An exposed stretch of β-sheet is an awkward surface to bind. It offers mostly small nonpolar patches, and its charged side chains are already well solvated, so a partner must replace the water it displaces with suitably placed polar groups. The site considered here, on an acylphosphatase from Actinomycetes, mixed acidic and basic residues across several strands and a neighboring helix. The binder was a nanobody of 115 residues.

Target sequence: MIARRFTVTGRVQGVGFRWAAQGEAERLGVVGRVRNRTDGAVEILAQGERAAMDEFASWLEHGPRFAQVADVDAEPVEPIDVDGFEITR

Starting nanobody: QVQLVESGGGLVQAGGSLRLSCAASGFPVSRKSMAWYRQAPGKEREWVAAISAEDGSTKYADSVKGRFTISRDNAKNTVYLQMNSLKPEDTAVYYCYVFVRGDYWGQGTQVTVSA

Structure prediction before any mutation:
Amino acid sequence: MIARRFTVTGRVQGVGFRWAAQGEAERLGVVGRVRNRTDGAVEILAQGERAAMDEFASWLEHGPRFAQVADVDAEPVEPIDVDGFEITR
Amino acid sequence: QVQLVESGGGLVQAGGSLRLSCAASGFPVSRKSMAWYRQAPGKEREWVAAISAEDGSTKYADSVKGRFTISRDNAKNTVYLQMNSLKPEDTAVYYCYVFVRGDYWGQGTQVTVSA
Repeated sequence: MIARRFTVTGRVQGVGFRWAAQGEAERLGVVGRVRNRTDGAVEILAQGERAAMDEFASWLEHGPRFAQVADVDAEPVEPIDVDGFEITR
Repeated sequence: QVQLVESGGGLVQAGGSLRLSCAASGFPVSRKSMAWYRQAPGKEREWVAAISAEDGSTKYADSVKGRFTISRDNAKNTVYLQMNSLKPEDTAVYYCYVFVRGDYWGQGTQVTVSA
């Protein structure tokens, strides 16, 4: 199990990013949460098995169909104890 | 193009200090979160410390808090791990990590702390 905080920048808000990320996380067995930041970024706290997290990170590079992802930054963090993948404010 | 080269490992007695360096190329260390991991024989690689791209804030695993300090030098494009009050339990290969369109790891530098 590994945990990371992803910061996704670009044209990534208002394009269904949070809902698509939730769907992808659930498909992969990744838990955590996603939110829109006031600076226009999408922030994702994610935890899962290494292979699932690698695939999730790869998906974040592109996002949903209308997103234009400029950068994905990943910061390792301490493991979290959460049961699902939630959209938060 | 992205490369990470760790250095500064070695053999040190318990209570001693070492400073690890991670020279980065292919991206600016000022623009990416970076971290140190370590792997002891027979154990999984574990996170040790991170420095955030956003504001330079630092975070540490509980086992190293107060003893280790992560920092960066943007002019040298290098990240450091200052390790103080070393214990035999800190013996491991230490790896530098970054995510730039995928995970990148250095080859590691061995730290051995003798009792």

Residues are numbered sequentially along each chain, without an antibody numbering scheme. All structures and changes in binding were predicted by a computational model that scored interfaces, and none was measured.

In the starting model, the binder's CDR1 lay against the target strand running from D71 to V77, and its framework residues Y37 and W47 rested on target P76. CDR2 reached target R37 and E75, while CDR3 spanned target R4 and the helix bearing A57 and E61. Each candidate was made from, and compared with, the best design so far.

The first candidate combined A53Y and E54D in CDR2 with Y97L in CDR3, and the modelled interface improved greatly. A53 had only grazed target D73, whereas the tyrosine packed against both D73 and T7. The shorter acid at position 54 kept the salt bridge to target R37 without crowding the like charge of target D39. Against these gains, L97 gave up a hydrogen bond to target R4 and most of the contact with P76, while binder K32 lost its salt bridge to D73 and W47 its packing on P76. The CDR2 changes plausibly outweighed the losses, although none was tested alone. All three substitutions were carried forward.

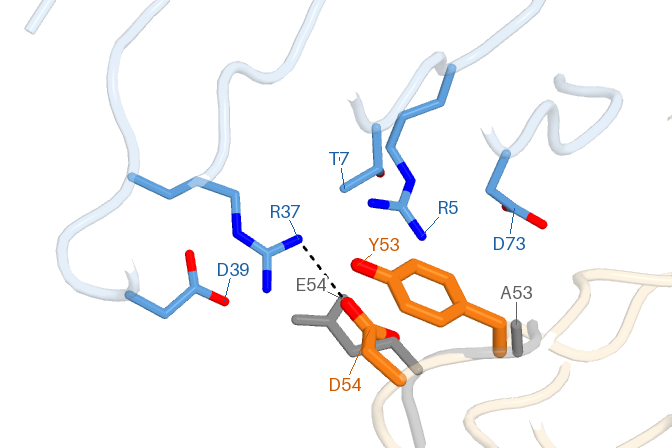
Substitutions A53Y and E54D near target T7, R37, D39 and D73, with old side chains in gray, new ones in orange and target residues in blue. Only one of the repeated predictions is pictured each time, with dashes for its possible hydrogen bonds; the description keeps to bonds found in a majority of the models.

Y53R in CDR2, together with F99S and D103Y in CDR3, gave a far poorer predicted binder. Y53 had covered target T7 and D73, F99 had lain on A57, V72 and A74, and D103 had paired with R4 and R50. The model could not place the variant reliably. Losing aromatic packing and charge pairing at once was a likely cause, but the blame could not be divided.

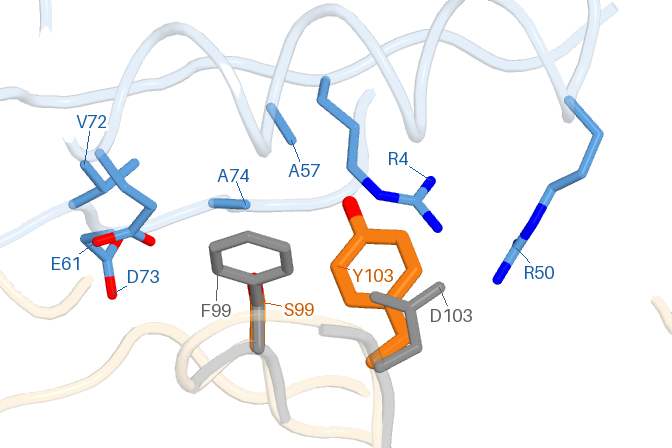
F99S and D103Y overlaid on the earlier design's pose, near target R4, R50, A57, V72 and A74.

The CDR2 substitution S52L was computed to be unfavorable. Serine had hydrogen-bonded to target E75, which leucine could only lie against, and binder S33 lost its packing on the same residue. New contacts from binder K32 to D73, and from W47 and K59 to P76, did not compensate. A carboxylate at an interface generally prefers a hydrogen-bond donor to a hydrocarbon neighbor.

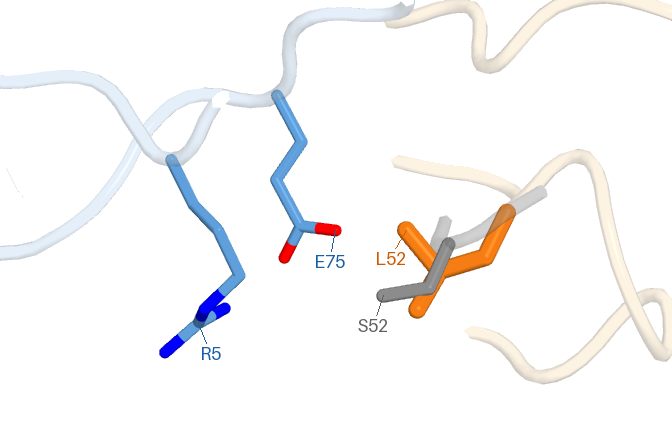
S52L beside target R5 and E75.

With Y53S in CDR2 and F99L in CDR3, the modelled interface deteriorated sharply. No dependable pose emerged. Both substitutions replaced a ring with something smaller, one over target T7 and D73 and the other over A57, V72 and A74. Lost surface coverage was a reasonable explanation, although either change might have dominated.

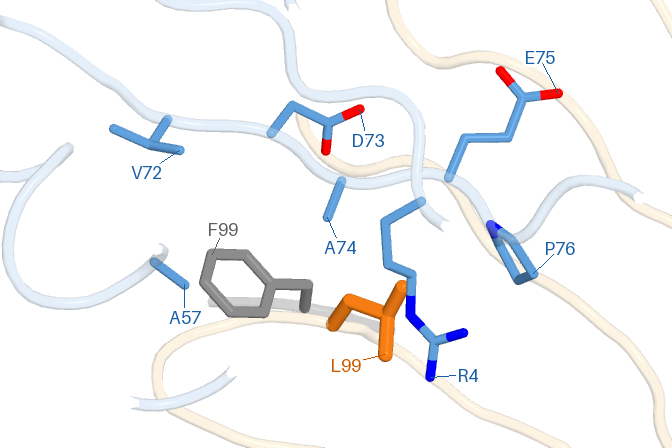
F99L near target A57, V72 and A74.

R31T, in CDR1, proved superior by the score. Arginine and threonine alike made only glancing contact with target D73, so the contacts did not explain the gain. The substitution was retained in the best design so far.

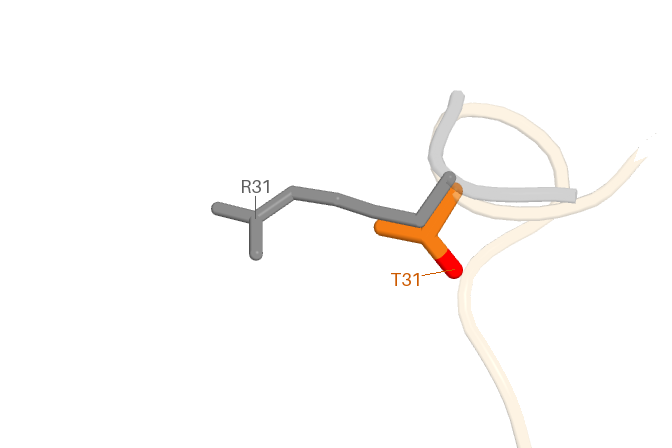
R31T, with no target residue close enough to be drawn.

Next came D103G in CDR3, which was computed to be strongly unfavorable. The aspartate had formed a salt bridge with target R4, despite lying near the target's own D54. Glycine removed both the attraction and the repulsion, and the binding geometry became uncertain. The salt bridge was probably worth more than the repulsion cost, though glycine may also have loosened the loop.

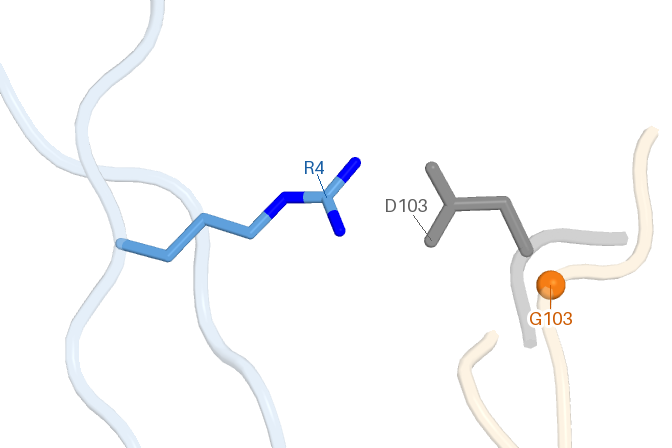
D103G opposite target R4.

The CDR1 substitution P28A left the score essentially unchanged. Neither residue made lasting contact with the target, and the backbone constraint of proline appeared to matter little. The best design so far kept P28.

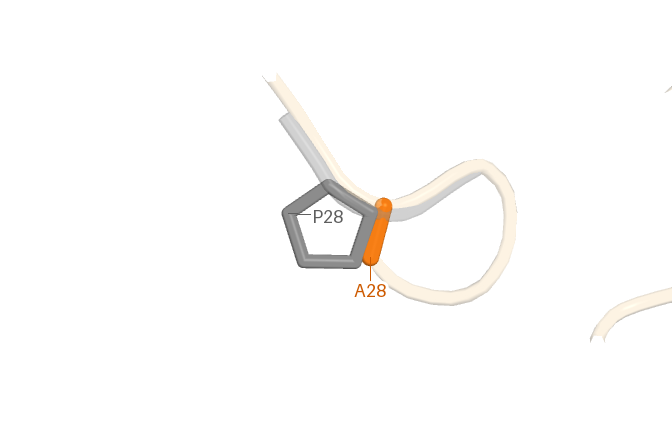
P28A, with no target residue within drawing range.

K32F, also in CDR1, made a much poorer predicted binder. The lysine had formed a salt bridge with target D71 and a hydrogen bond to the backbone of V72. A phenyl ring can do neither, which probably explained why the model no longer settled on a pose.

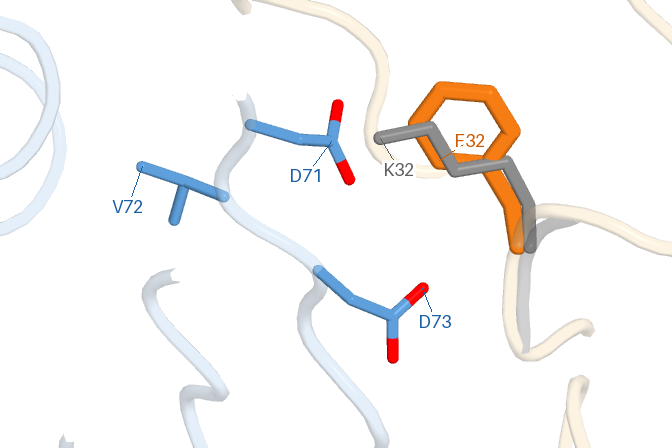
K32F overlaid on the earlier design's pose, beside target D71, V72 and D73.

Pairing T31N in CDR1 with Y53R in CDR2 gave a candidate that was inferior by the score. Position 31 still only brushed target D73. The arginine kept the packing on D73 and gained a salt bridge to D71, but no longer covered T7. An exposed ion pair may have been a poor exchange for a well-seated ring, although a cost from T31N could not be excluded.

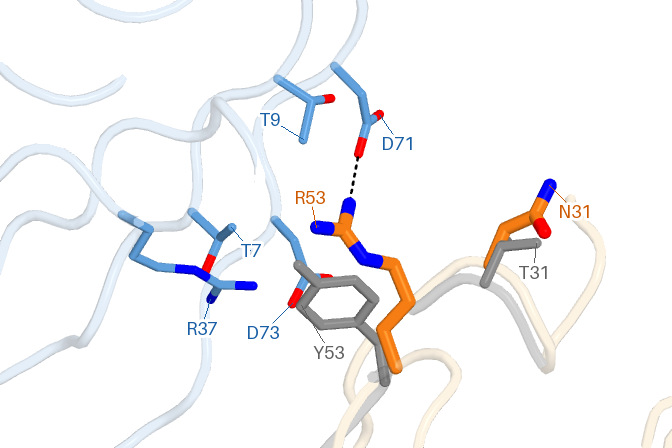
T31N and Y53R near target T7, D71 and D73.

The modelled interface deteriorated severely with S33R in CDR1. Serine had hydrogen-bonded to target D73 through both backbone and side chain while nestling against E75. Arginine suited these acids in charge, yet the variant could not be positioned with confidence. Most likely the chains approached too closely here to admit a long side chain.

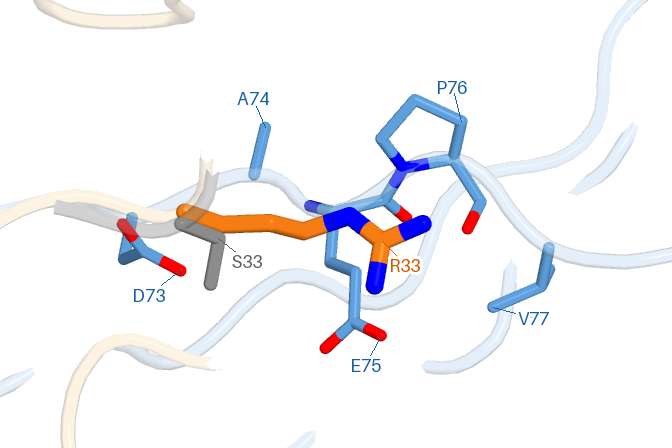
S33R overlaid on the earlier design's pose, against the target strand from D73 to V77.

S52R in CDR2 yielded a poorer predicted binder. In place of the serine's hydrogen bond, arginine packed on target E75 and formed a salt bridge with it. However, it also brought positive charge near target R5 and R37, and binder K59 lost its own salt bridge to E75. The new ion pair thus seemed merely to replace an existing one while adding repulsion.

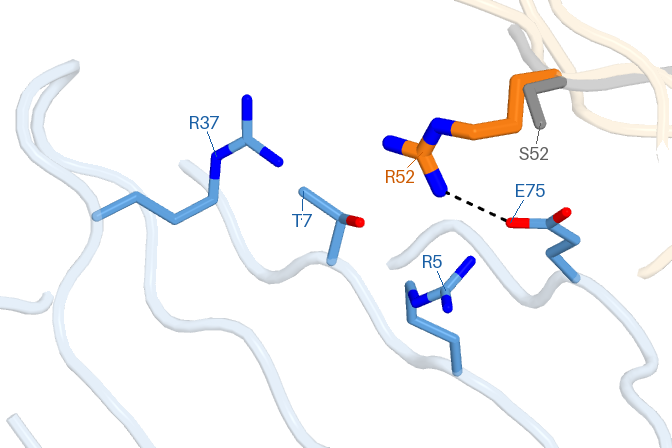
S52R among target R5, R37 and E75.

The CDR3 substitution R101N was computed to be unfavorable. Arginine had only skimmed target E61 in the best design so far, and asparagine actually packed against it, so the contacts offered no clear explanation. The loss of a positive charge near E61, with which R101 had paired in the starting model, may have mattered.

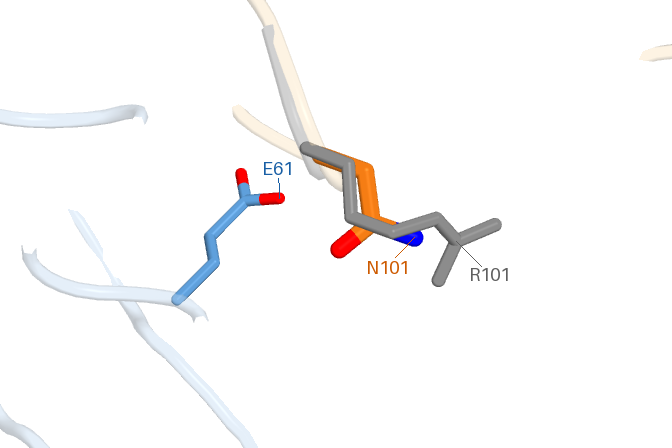
R101N beside target E61.

A candidate carrying S33K in CDR1, S52Y in CDR2 and R101K in CDR3 was far inferior by the score. Its placement on the target was unresolved. R101K preserved the charge near target E61, but the other substitutions replaced small hydrogen-bonding serines at D73 and E75 with bulky residues. Crowding would fit the earlier results at both positions, though no single cause was isolated.

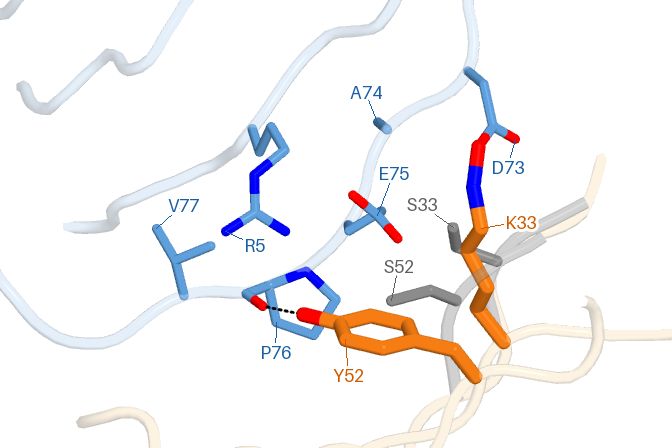
S33K and S52Y near target R5, D73 and E75.

K32E, Y53T and F99W, one in each CDR, were together computed to be highly unfavorable. No credible complex was obtained. Glutamate put a negative charge where lysine had paired with target D71, threonine offered less surface to T7 and D73, and tryptophan may have been too wide for the patch at A57, V72 and A74. Any of these could have contributed.

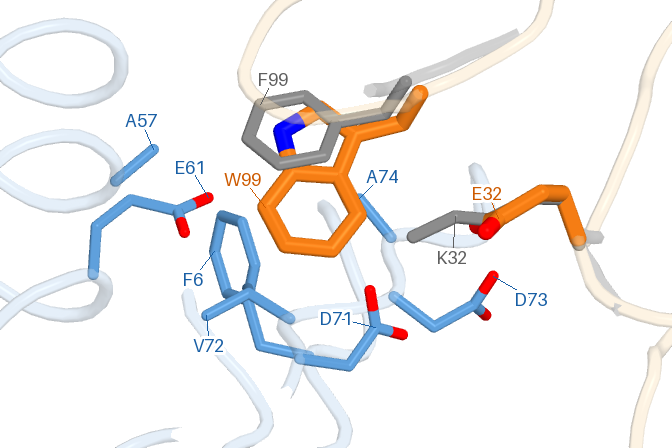
K32E and F99W overlaid on the earlier design's pose, near target A57, D71, V72 and A74.

With K59L in CDR2, the modelled interface deteriorated. Lysine had formed a salt bridge with target E75 while sitting near the like charge of R5. Leucine made only faint contact with P76, V77 and E78, although binder A50 now packed on P76. As at position 103, the salt bridge appeared to be worth the nearby repulsion.

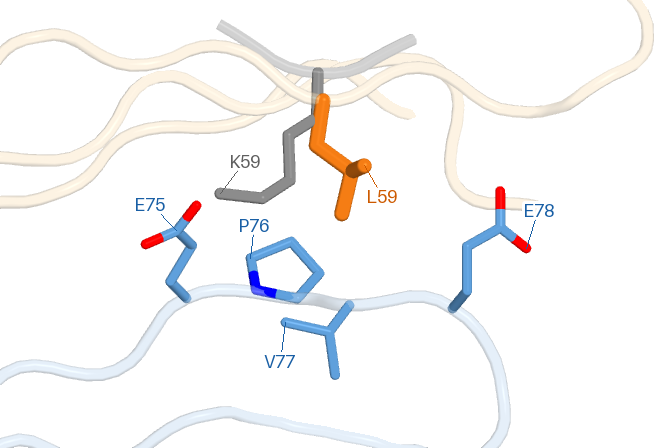
K59L alongside target E75, P76, V77 and E78.

Combining P28A in CDR1 with F99Y in CDR3 produced a better predicted binder. A28 again stayed clear of the target. Y99 preserved the ring's packing on target A57, V72 and A74, and its hydroxyl added a hydrogen bond to E61. Because P28A alone had been neutral in the same design, the gain most likely came from the tyrosine. Both substitutions were carried forward.

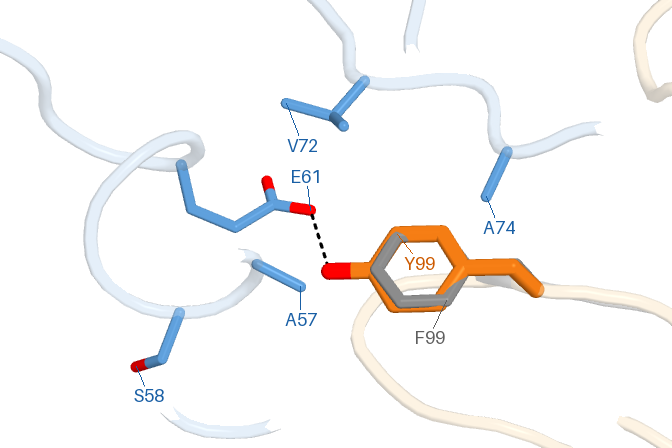
F99Y among target A57, E61, V72 and A74.

Y53M in CDR2 with Y99R in CDR3 was far inferior by the score. Methionine still packed on target T7 and D73. Arginine kept contact with A57 and A74 and turned the hydrogen bond to E61 into a salt bridge, but it lost V72 and approached the positive charge of R4. Binder K32 also regained its salt bridge to D73. The lost packing and new repulsion at position 99 offered a plausible explanation, though methionine may also have been a weaker substitute for the ring at 53.

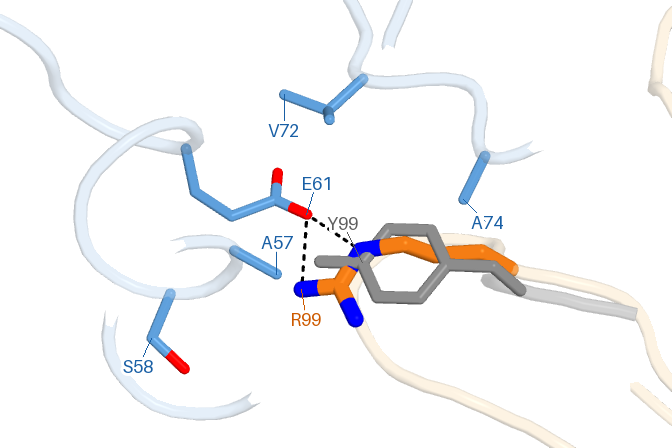
Y99R near target A57, E61, V72 and A74.

The best design overall therefore carried P28A, R31T, A53Y, E54D, Y97L and F99Y. It was a far better predicted binder than the starting nanobody, and its interface was modelled with confidence.

Final nanobody: QVQLVESGGGLVQAGGSLRLSCAASGFAVSTKSMAWYRQAPGKEREWVAAISYDDGSTKYADSVKGRFTISRDNAKNTVYLQMNSLKPEDTAVYYCLVYVRGDYWGQGTQVTVSA

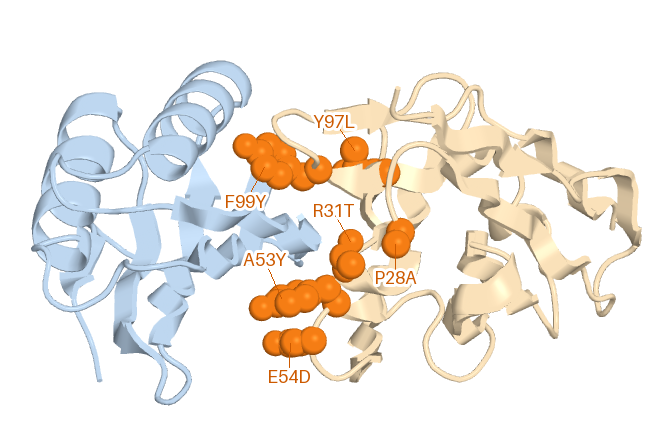
The final complex, with the target in pale blue, the binder in pale orange and side chains that differ from the start as orange spheres.

For this target, the predictions favored aromatic packing framed by well-placed charges. Binder position 99 did best with tyrosine, which covered target A57, V72 and A74 and reached E61. Tyrosine also suited position 53, over target T7 and D73, although every change there came with others. Small hydroxyl-bearing residues were preferred at binder positions 33 and 52, against target D73 and E75. Positive side chains were favored at binder positions 32, 59 and 101, facing target D71, E75 and E61 respectively. Aspartate at 103 paired with target R4, and aspartate at 54 with R5 and R37, while binder A35, Y37 and W47 enclosed target P76.

The predictions argued against enlarging either serine, removing the charged partners of target R4, D71 or E75, and giving up the rings at 53 and 99. They also discouraged adding arginine simply because an acid lay nearby, since its new salt bridges came with lost packing or with repulsion from the target's own arginines.